The starting design was a 113-residue nanobody modelled against a GIY-YIG nuclease family protein from Flavobacteriaceae, sitting across a strand of the target and two helices. All structures and binding outcomes described here were predicted computationally, and none was measured. Residues were numbered sequentially along each chain, without an antibody numbering scheme.

Target sequence: EHLTVNQRVLGSSPRGGAKSHTSFSVAFLLSSMMHFVYIIYSQKVDQYYIGETEDIENRLLKHNTGFFKNSFTAKTNDWKLFFSISCYNRTQAQKIEKHIKKMKSRKYIQNLKKHPNISKKLLLKY

Starting nanobody: DVQLQASGGGSVQAGGSLRLSCVASQNISDFNMMGWYRQVPGSQRERVALIDRFIIRYAGSVEGRFTISRDNAKNSIYLQMNNLKPEDSAVYYCRAFLDSAYWGQGTQVTVSS

Computed backbone of the complex, before any changes:
Amino acid sequence: EHLTVNQRVLGSSPRGGAKSHTSFSVAFLLSSMMHFVYIIYSQKVDQYYIGETEDIENRLLKHNTGFFKNSFTAKTNDWKLFFSISCYNRTQAQKIEKHIKKMKSRKYIQNLKKHPNISKKLLLKY
Amino acid sequence: DVQLQASGGGSVQAGGSLRLSCVASQNISDFNMMGWYRQVPGSQRERVALIDRFIIRYAGSVEGRFTISRDNAKNSIYLQMNNLKPEDSAVYYCRAFLDSAYWGQGTQVTVSS
Repeated sequence: EHLTVNQRVLGSSPRGGAKSHTSFSVAFLLSSMMHFVYIIYSQKVDQYYIGETEDIENRLLKHNTGFFKNSFTAKTNDWKLFFSISCYNRTQAQKIEKHIKKMKSRKYIQNLKKHPNISKKLLLKY
Repeated sequence: DVQLQASGGGSVQAGGSLRLSCVASQNISDFNMMGWYRQVPGSQRERVALIDRFIIRYAGSVEGRFTISRDNAKNSIYLQMNNLKPEDSAVYYCRAFLDSAYWGQGTQVTVSS
């Protein structure tokens, strides 16, 4: 996913000449740029789930209250955060999420938590 | 259960500095993420700064003026706030993620012109 590039248009048009009008849009857009890959675990079903979000707490609440009714995670309500990776942007988060899902390995997920260098390499690669 | 205790708020003149502290009840090296948020009355709580194992991120409105840091030996994170502006006035909250989200008590920052 390519985020909309929210470069302020500095001196965007000579016809207006006023620069003060750009501060509102920059402040609004910058507050939403933090993204995460998250891994949650349920002891009741002994399963992991991988996703990405801008807000881990809100997403965890939605998993635990059955908000995603047709999702695998609707099976139970005891999801807890197992591991997360802060990402520079949504595209990076989506690529890392896809990589972790493609591995289809409980051992790989457990190793992510045990070995920080795995996450470091993912952040460098994607 | 994780407890977070934020402190260091206060009143300063515009252009001044403050340093906030957040002490956790357990080893912060185990946390997935910690950060600072702020809220003015009538608005939603907004992200100010985030720190995990590898990445530090700031809201654009504070970048270059605020610095988040971590001291594992003291189980603490800090927010050094320089060149404060009246727009920075808010209640500041420490946040941490371990198995779920935990919030500290707020500490008030008031910047007068």

In CDR1, N32 lay against target strand residues L81 and F83, and M33 against target F36. In CDR2, L50 covered target M34 and F36, D52 hydrogen-bonded to target S86, and F54 rested on the target helix bearing P116, S119, K120 and L123. Binder I55 and R57 met the target loop at C87 and Y88. In CDR3, R95 and D99 formed salt bridges with target E57 and K80, respectively, and F97 contacted target I56, E57 and L81. Framework R47 bonded to the target backbone at M34 and E54. Each trial mutated the nanobody and was compared with the parent sequence, the best design up to that point.

In trial 1, F97A and D99E were predicted to be strongly deleterious. The pair removed the ring lying on target I56 and L81 and lengthened the acid paired with target K80. No reliable complex was obtained, and neither mutation could be blamed alone.

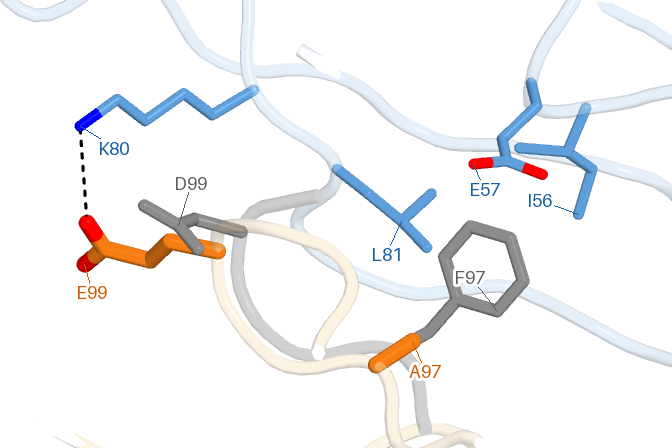
D99E and F97A near target I56, E57, K80 and L81, with old side chains in gray, new ones in orange and target residues in blue. Dashes in these pictures mark polar contacts in a single prediction; the discussion ignores those that don't recur across predictions.

Trial 2 combined R57L with D99S and was expected to reduce affinity sharply. R57 had hydrogen-bonded to the backbone of target C87 and Y88, which a leucine side chain cannot do, and serine lacks the charge to pair with target K80. The variant could not be placed with confidence.

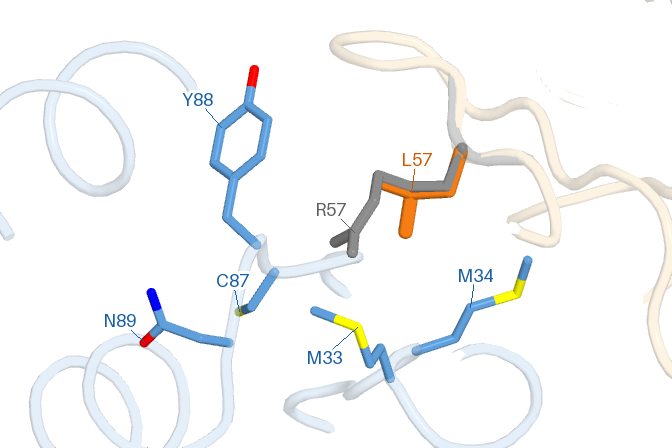
R57L near target M34, C87 and Y88, with the variant laid onto the parent's pose.

I55V and R95Y, in trial 3, were predicted to be neutral. The shorter valine only grazed target S86 and L123, and tyrosine gave up the salt bridge to target E57. The binder shifted, bringing F54 onto target F83 and F97 onto target L60, which may have offset the losses. The parent sequence was kept.

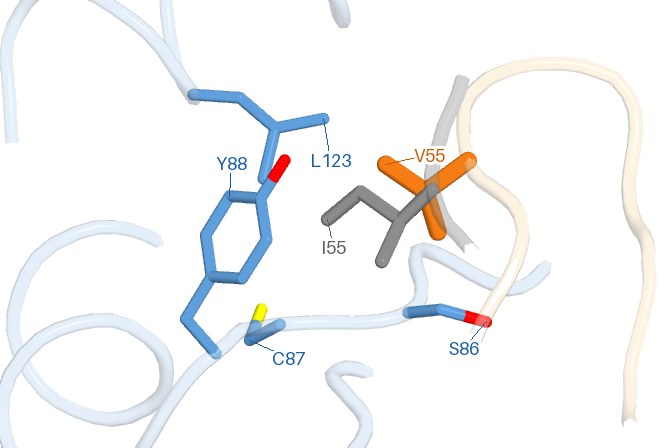
I55V beside target S86, C87, Y88 and L123.

In trial 4, R53N and D99E were expected to enhance affinity, and both were carried forward. Position 53 was peripheral before and after. E99 lost the salt bridge but still lay against target K80 and kept its backbone hydrogen bond to target L81. Binder I55 left target L123, while F54 gained target F83 and I85. Fuller burial of that ring may have helped, as may removing an arginine from near target K120.

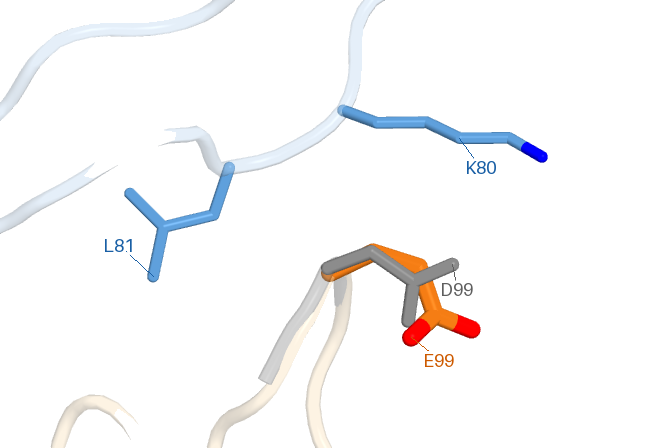
D99E beside target K80 and L81.

Trial 5 introduced N53L and F54W, with a deleterious predicted effect. L53 reached target P116, and W54 hydrogen-bonded to target S119 and the P116 backbone. However, the binder moved, and the larger ring lost target F83 and I85. The new bonds apparently did not repay that hydrophobic contact.

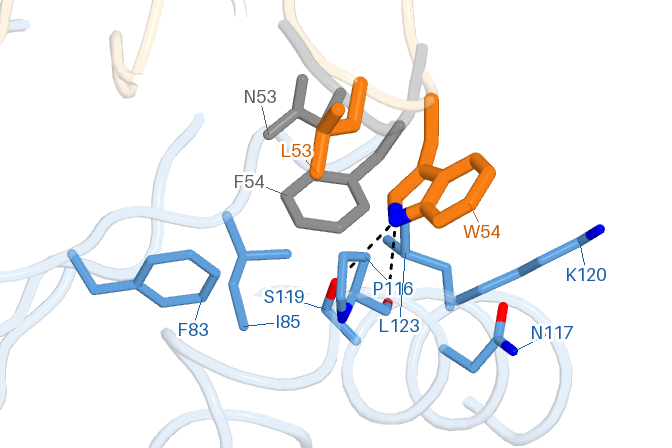
F54W and N53L among target F83, I85, P116, S119, K120 and L123.

A large reduction in affinity was expected from L50K and R57N in trial 6. Lysine brought a charge to the position covering nonpolar target M34 and F36, and asparagine was probably too short to reproduce the arginine's bonds to the target C87 and Y88 backbone. No dependable pose emerged.

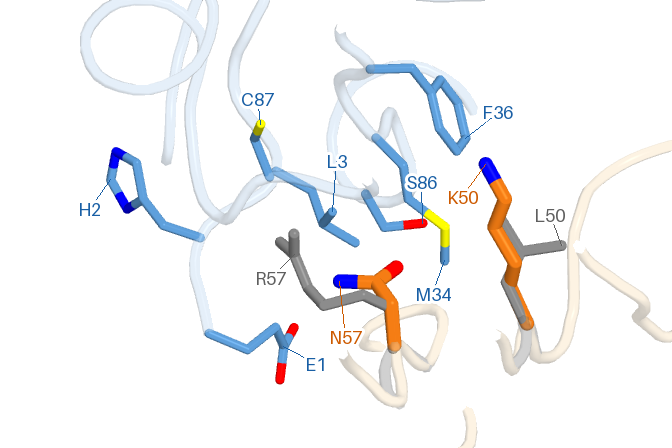
R57N and L50K near target M34, F36, S86 and C87, with the variant laid onto the parent's pose.

In trial 7, F54W with Y58V was predicted to be strongly deleterious. In a shifted pose, tryptophan again bonded to target S119 and again lost target F83 and I85, suggesting that phenylalanine fitted this site better. Binder position 58 merely exchanged a faint contact with target M34 for one with target S31.

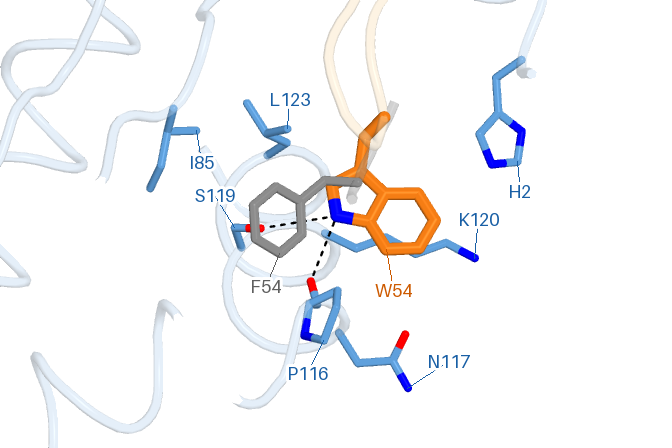
F54W beside target I85, P116, S119, K120 and L123.

M33E and A101F, in trial 8, were expected to reduce affinity greatly. Glutamate replaced the binder methionine that lay on target F36, and a bulky ring replaced the alanine beside target E57. Burying an acid against F36 could have been costly, but without a credible complex the cause remained open.

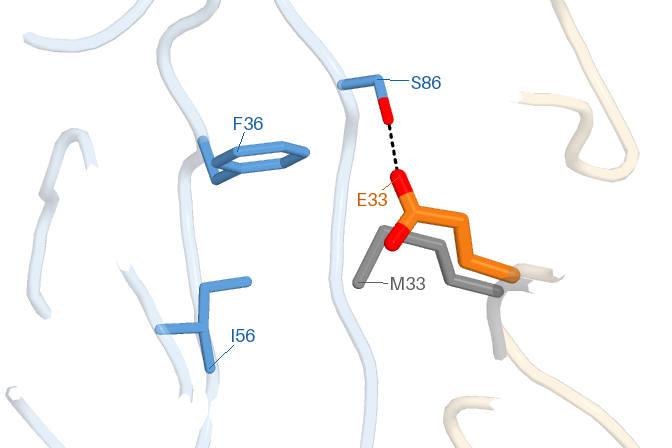
M33E near target F36, I56 and S86.

Trial 9 tested L98T and S100T, which were predicted to be highly deleterious. These CDR3 positions had only brushed target L81 and L60, so the contacts did not explain why the variant lacked a reliable pose. Two β-branched residues may have disturbed the loop's shape.

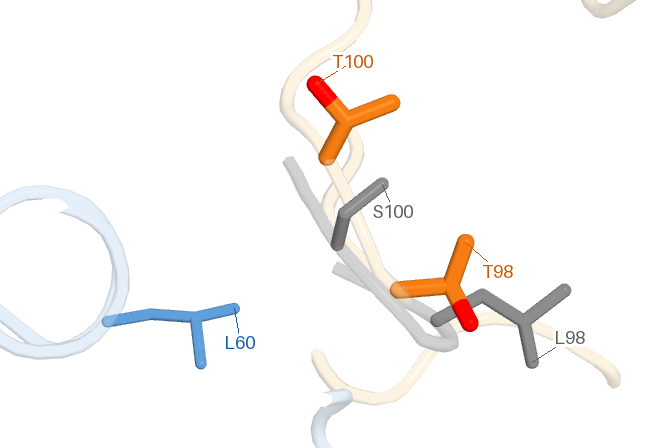
L98T and S100T near target L60.

For R95F and F97I in trial 10, the prediction was neutral, and the parent sequence stood. I97 retained contact with target I56 and L81. F95 lost the salt bridge to target E57, but framework W103 gained a hydrogen bond to that glutamate. As in trial 3, the salt bridge appeared replaceable.

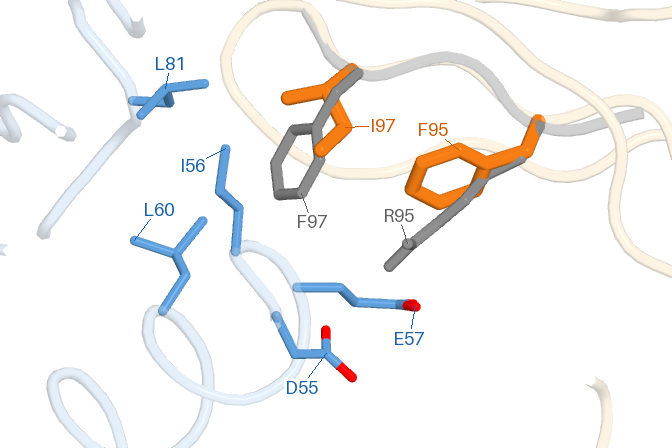
F97I and R95F near target I56, E57, L60 and L81.

In trial 11, N32Y and I55F were expected to reduce affinity. N32 had contacted target L81 and F83 and bonded to the target S84 backbone, whereas tyrosine lay on target F36, I56 and L81 without that bond. F55 reached target L123 but lost C87. The binder adopted a different pose, suggesting that the original one could not accommodate both rings.

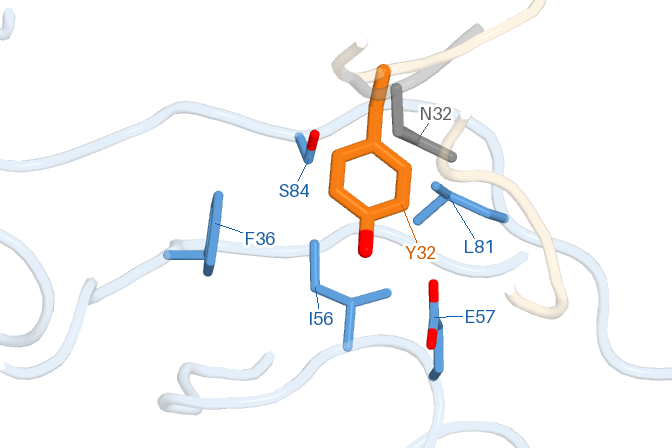
N32Y near target F36, I56, L81 and S84, with the old binder laid onto the new pose.

Trial 12 paired I55G with A101F and was predicted to be beneficial, giving a new parent sequence. Glycine gave up most of the isoleucine's contact with target S86, C87 and Y88. Where alanine had met only target E57, F101 spread over target I56, E57, L60 and L81. The binder shifted, F97 largely withdrew from that patch, and R57 lost its bond to target Y88. The new ring plausibly drove the gain, though it was not tested alone; its acceptance here pointed to M33E, or the pairing, as the difficulty in trial 8.

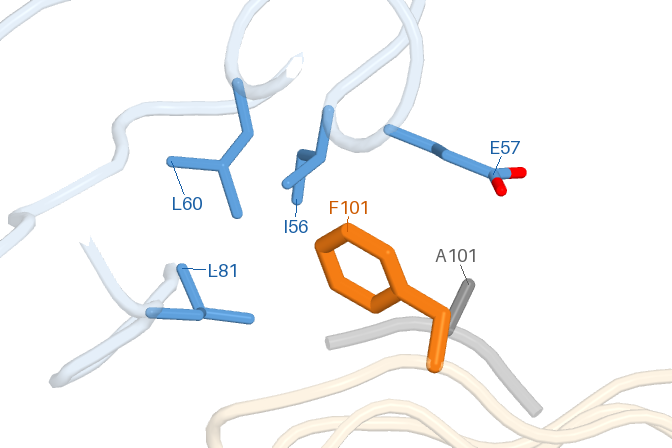
A101F beside target I56, E57, L60 and L81.

L50D and Y58L were predicted to be severely deleterious in trial 13, and no trustworthy pose was found. Y58 had made only marginal contacts, while L50 had covered target M34 and F36. With trial 6, this suggested that the nonpolar patch tolerated neither charge, although both trials included a second mutation.

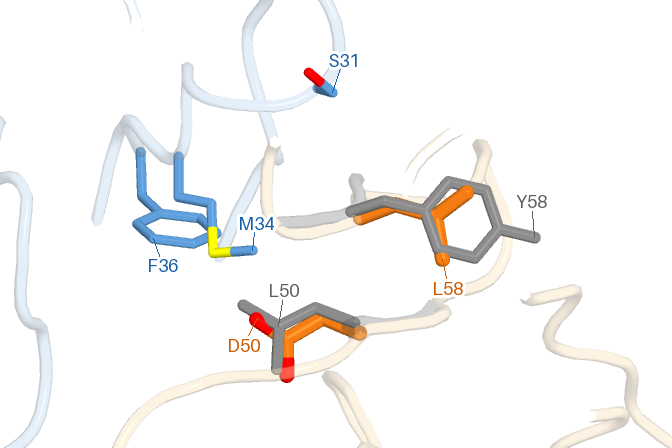
Y58L and L50D near target S31, M34 and F36, with the variant laid onto the parent's pose.

In trial 14, M33N and L98K were expected to reduce affinity steeply. A short amide replaced the methionine on target F36, and a charge replaced the leucine at the edge of target L81. Either could have weakened the nonpolar contact, but the model was too uncertain to show which.

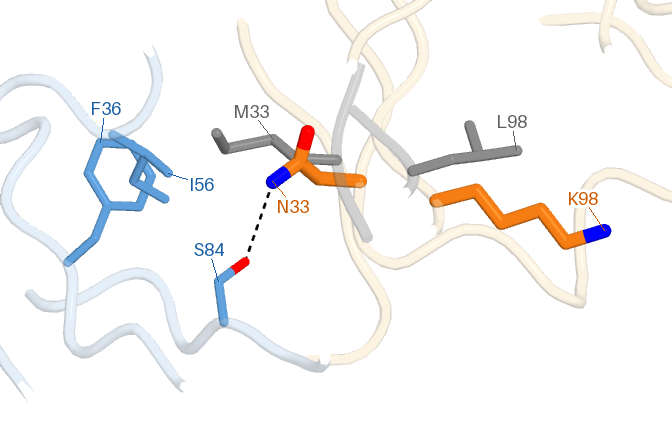
M33N and L98K near target F36, I56 and S84.

Trial 15, with Y58R and F97L, was also predicted to be strongly deleterious. Both positions gained contacts: R58 lay on target M34 and bonded to the target S86 backbone, and L97 met target I56 and L81. However, the binder shifted and F101 lost target L81, so leucine may have competed with that ring for the same surface.

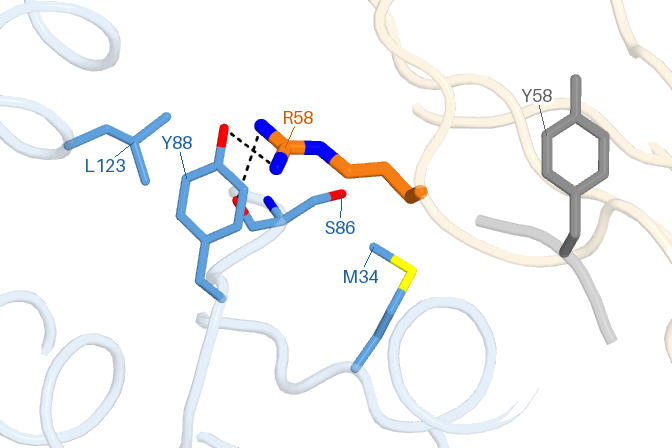
Y58R near target M34, S86 and Y88, with the old binder laid onto the new pose.

D52V and L98P, in trial 16, were expected to cause a major reduction in affinity. Valine lay against target F36, S84 and S86 but could not make the aspartate's hydrogen bonds to the S86 side chain and backbone. Proline made no stable target contact and may have constrained CDR3. As the binder moved, its M33 left target F36 for I56 and E57, and its L50 left target M34.

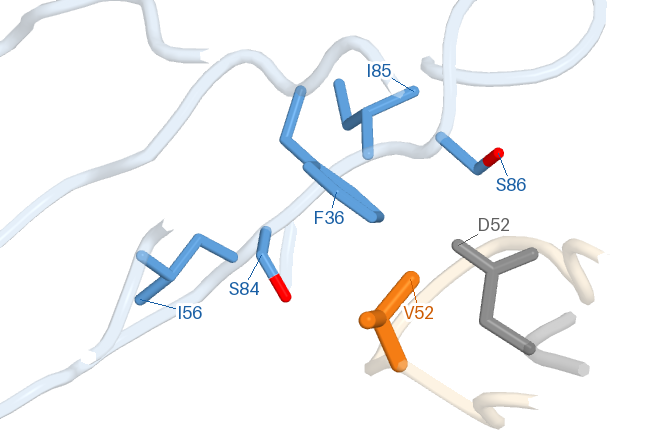
D52V beside target F36, S84 and S86.

In trial 17, M33Q and F97A were predicted to be beneficial and were retained. Glutamine touched target F36 and I56 only lightly, and alanine, like the ring it replaced, just grazed target L81. Framework W103 gained contact and a hydrogen bond with target E57. F97A had been part of a deleterious pair in trial 1, but F101 now covered its former patch, and removing the redundant ring may have let W103 approach.

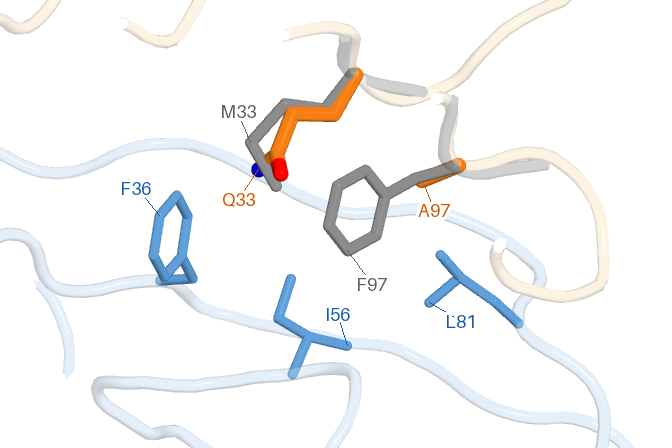
M33Q and F97A near target F36, I56 and L81.

The trial 17 design was the best overall, carrying M33Q, R53N, I55G, F97A, D99E and A101F. Its interface was modelled with confidence, and it was expected to enhance affinity greatly relative to the start.

Final nanobody: DVQLQASGGGSVQAGGSLRLSCVASQNISDFNQMGWYRQVPGSQRERVALIDNFGIRYAGSVEGRFTISRDNAKNSIYLQMNNLKPEDSAVYYCRAALESFYWGQGTQVTVSS

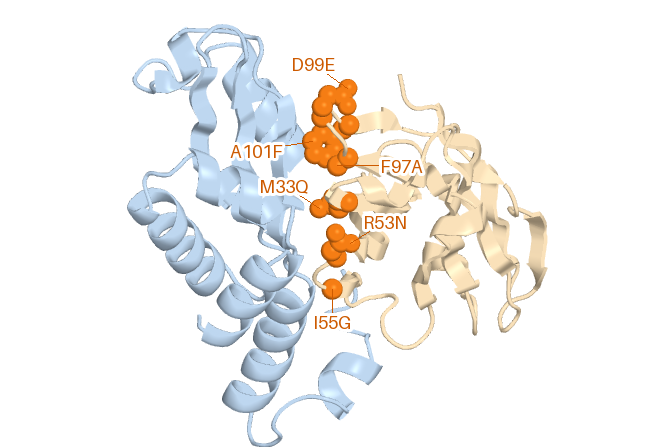
The final complex, with the target in pale blue, the binder in pale orange and side chains that differ from the start as orange spheres.

Overall, the predictions favored two phenylalanines on the binder: F54 between the target's F83–I85 strand segment and P116–L123 helix, and F101 on target I56, E57, L60 and L81. They also favored nonpolar L50 over target M34 and F36, compact N32 against target L81 and F83, and a hydrogen-bond acceptor, D52, at target S86. Binder R95 and W103 partnered target E57, E99 held the backbone bond to target L81, and R47 and R57 lay on target M34. Small residues suited binder positions 55 and 97 in designs carrying F101.

The predictions disfavored charge at binder position 50, tryptophan at 54, and glutamate or asparagine at 33, although glutamine was accepted there. Every variant replacing R57, Y58 or L98 fared much worse, even though the last two made little contact. Because all mutations came in pairs, these preferences remained inferences. Added contacts were not enough for this target when they came with displacement of the two rings from their hydrophobic sites.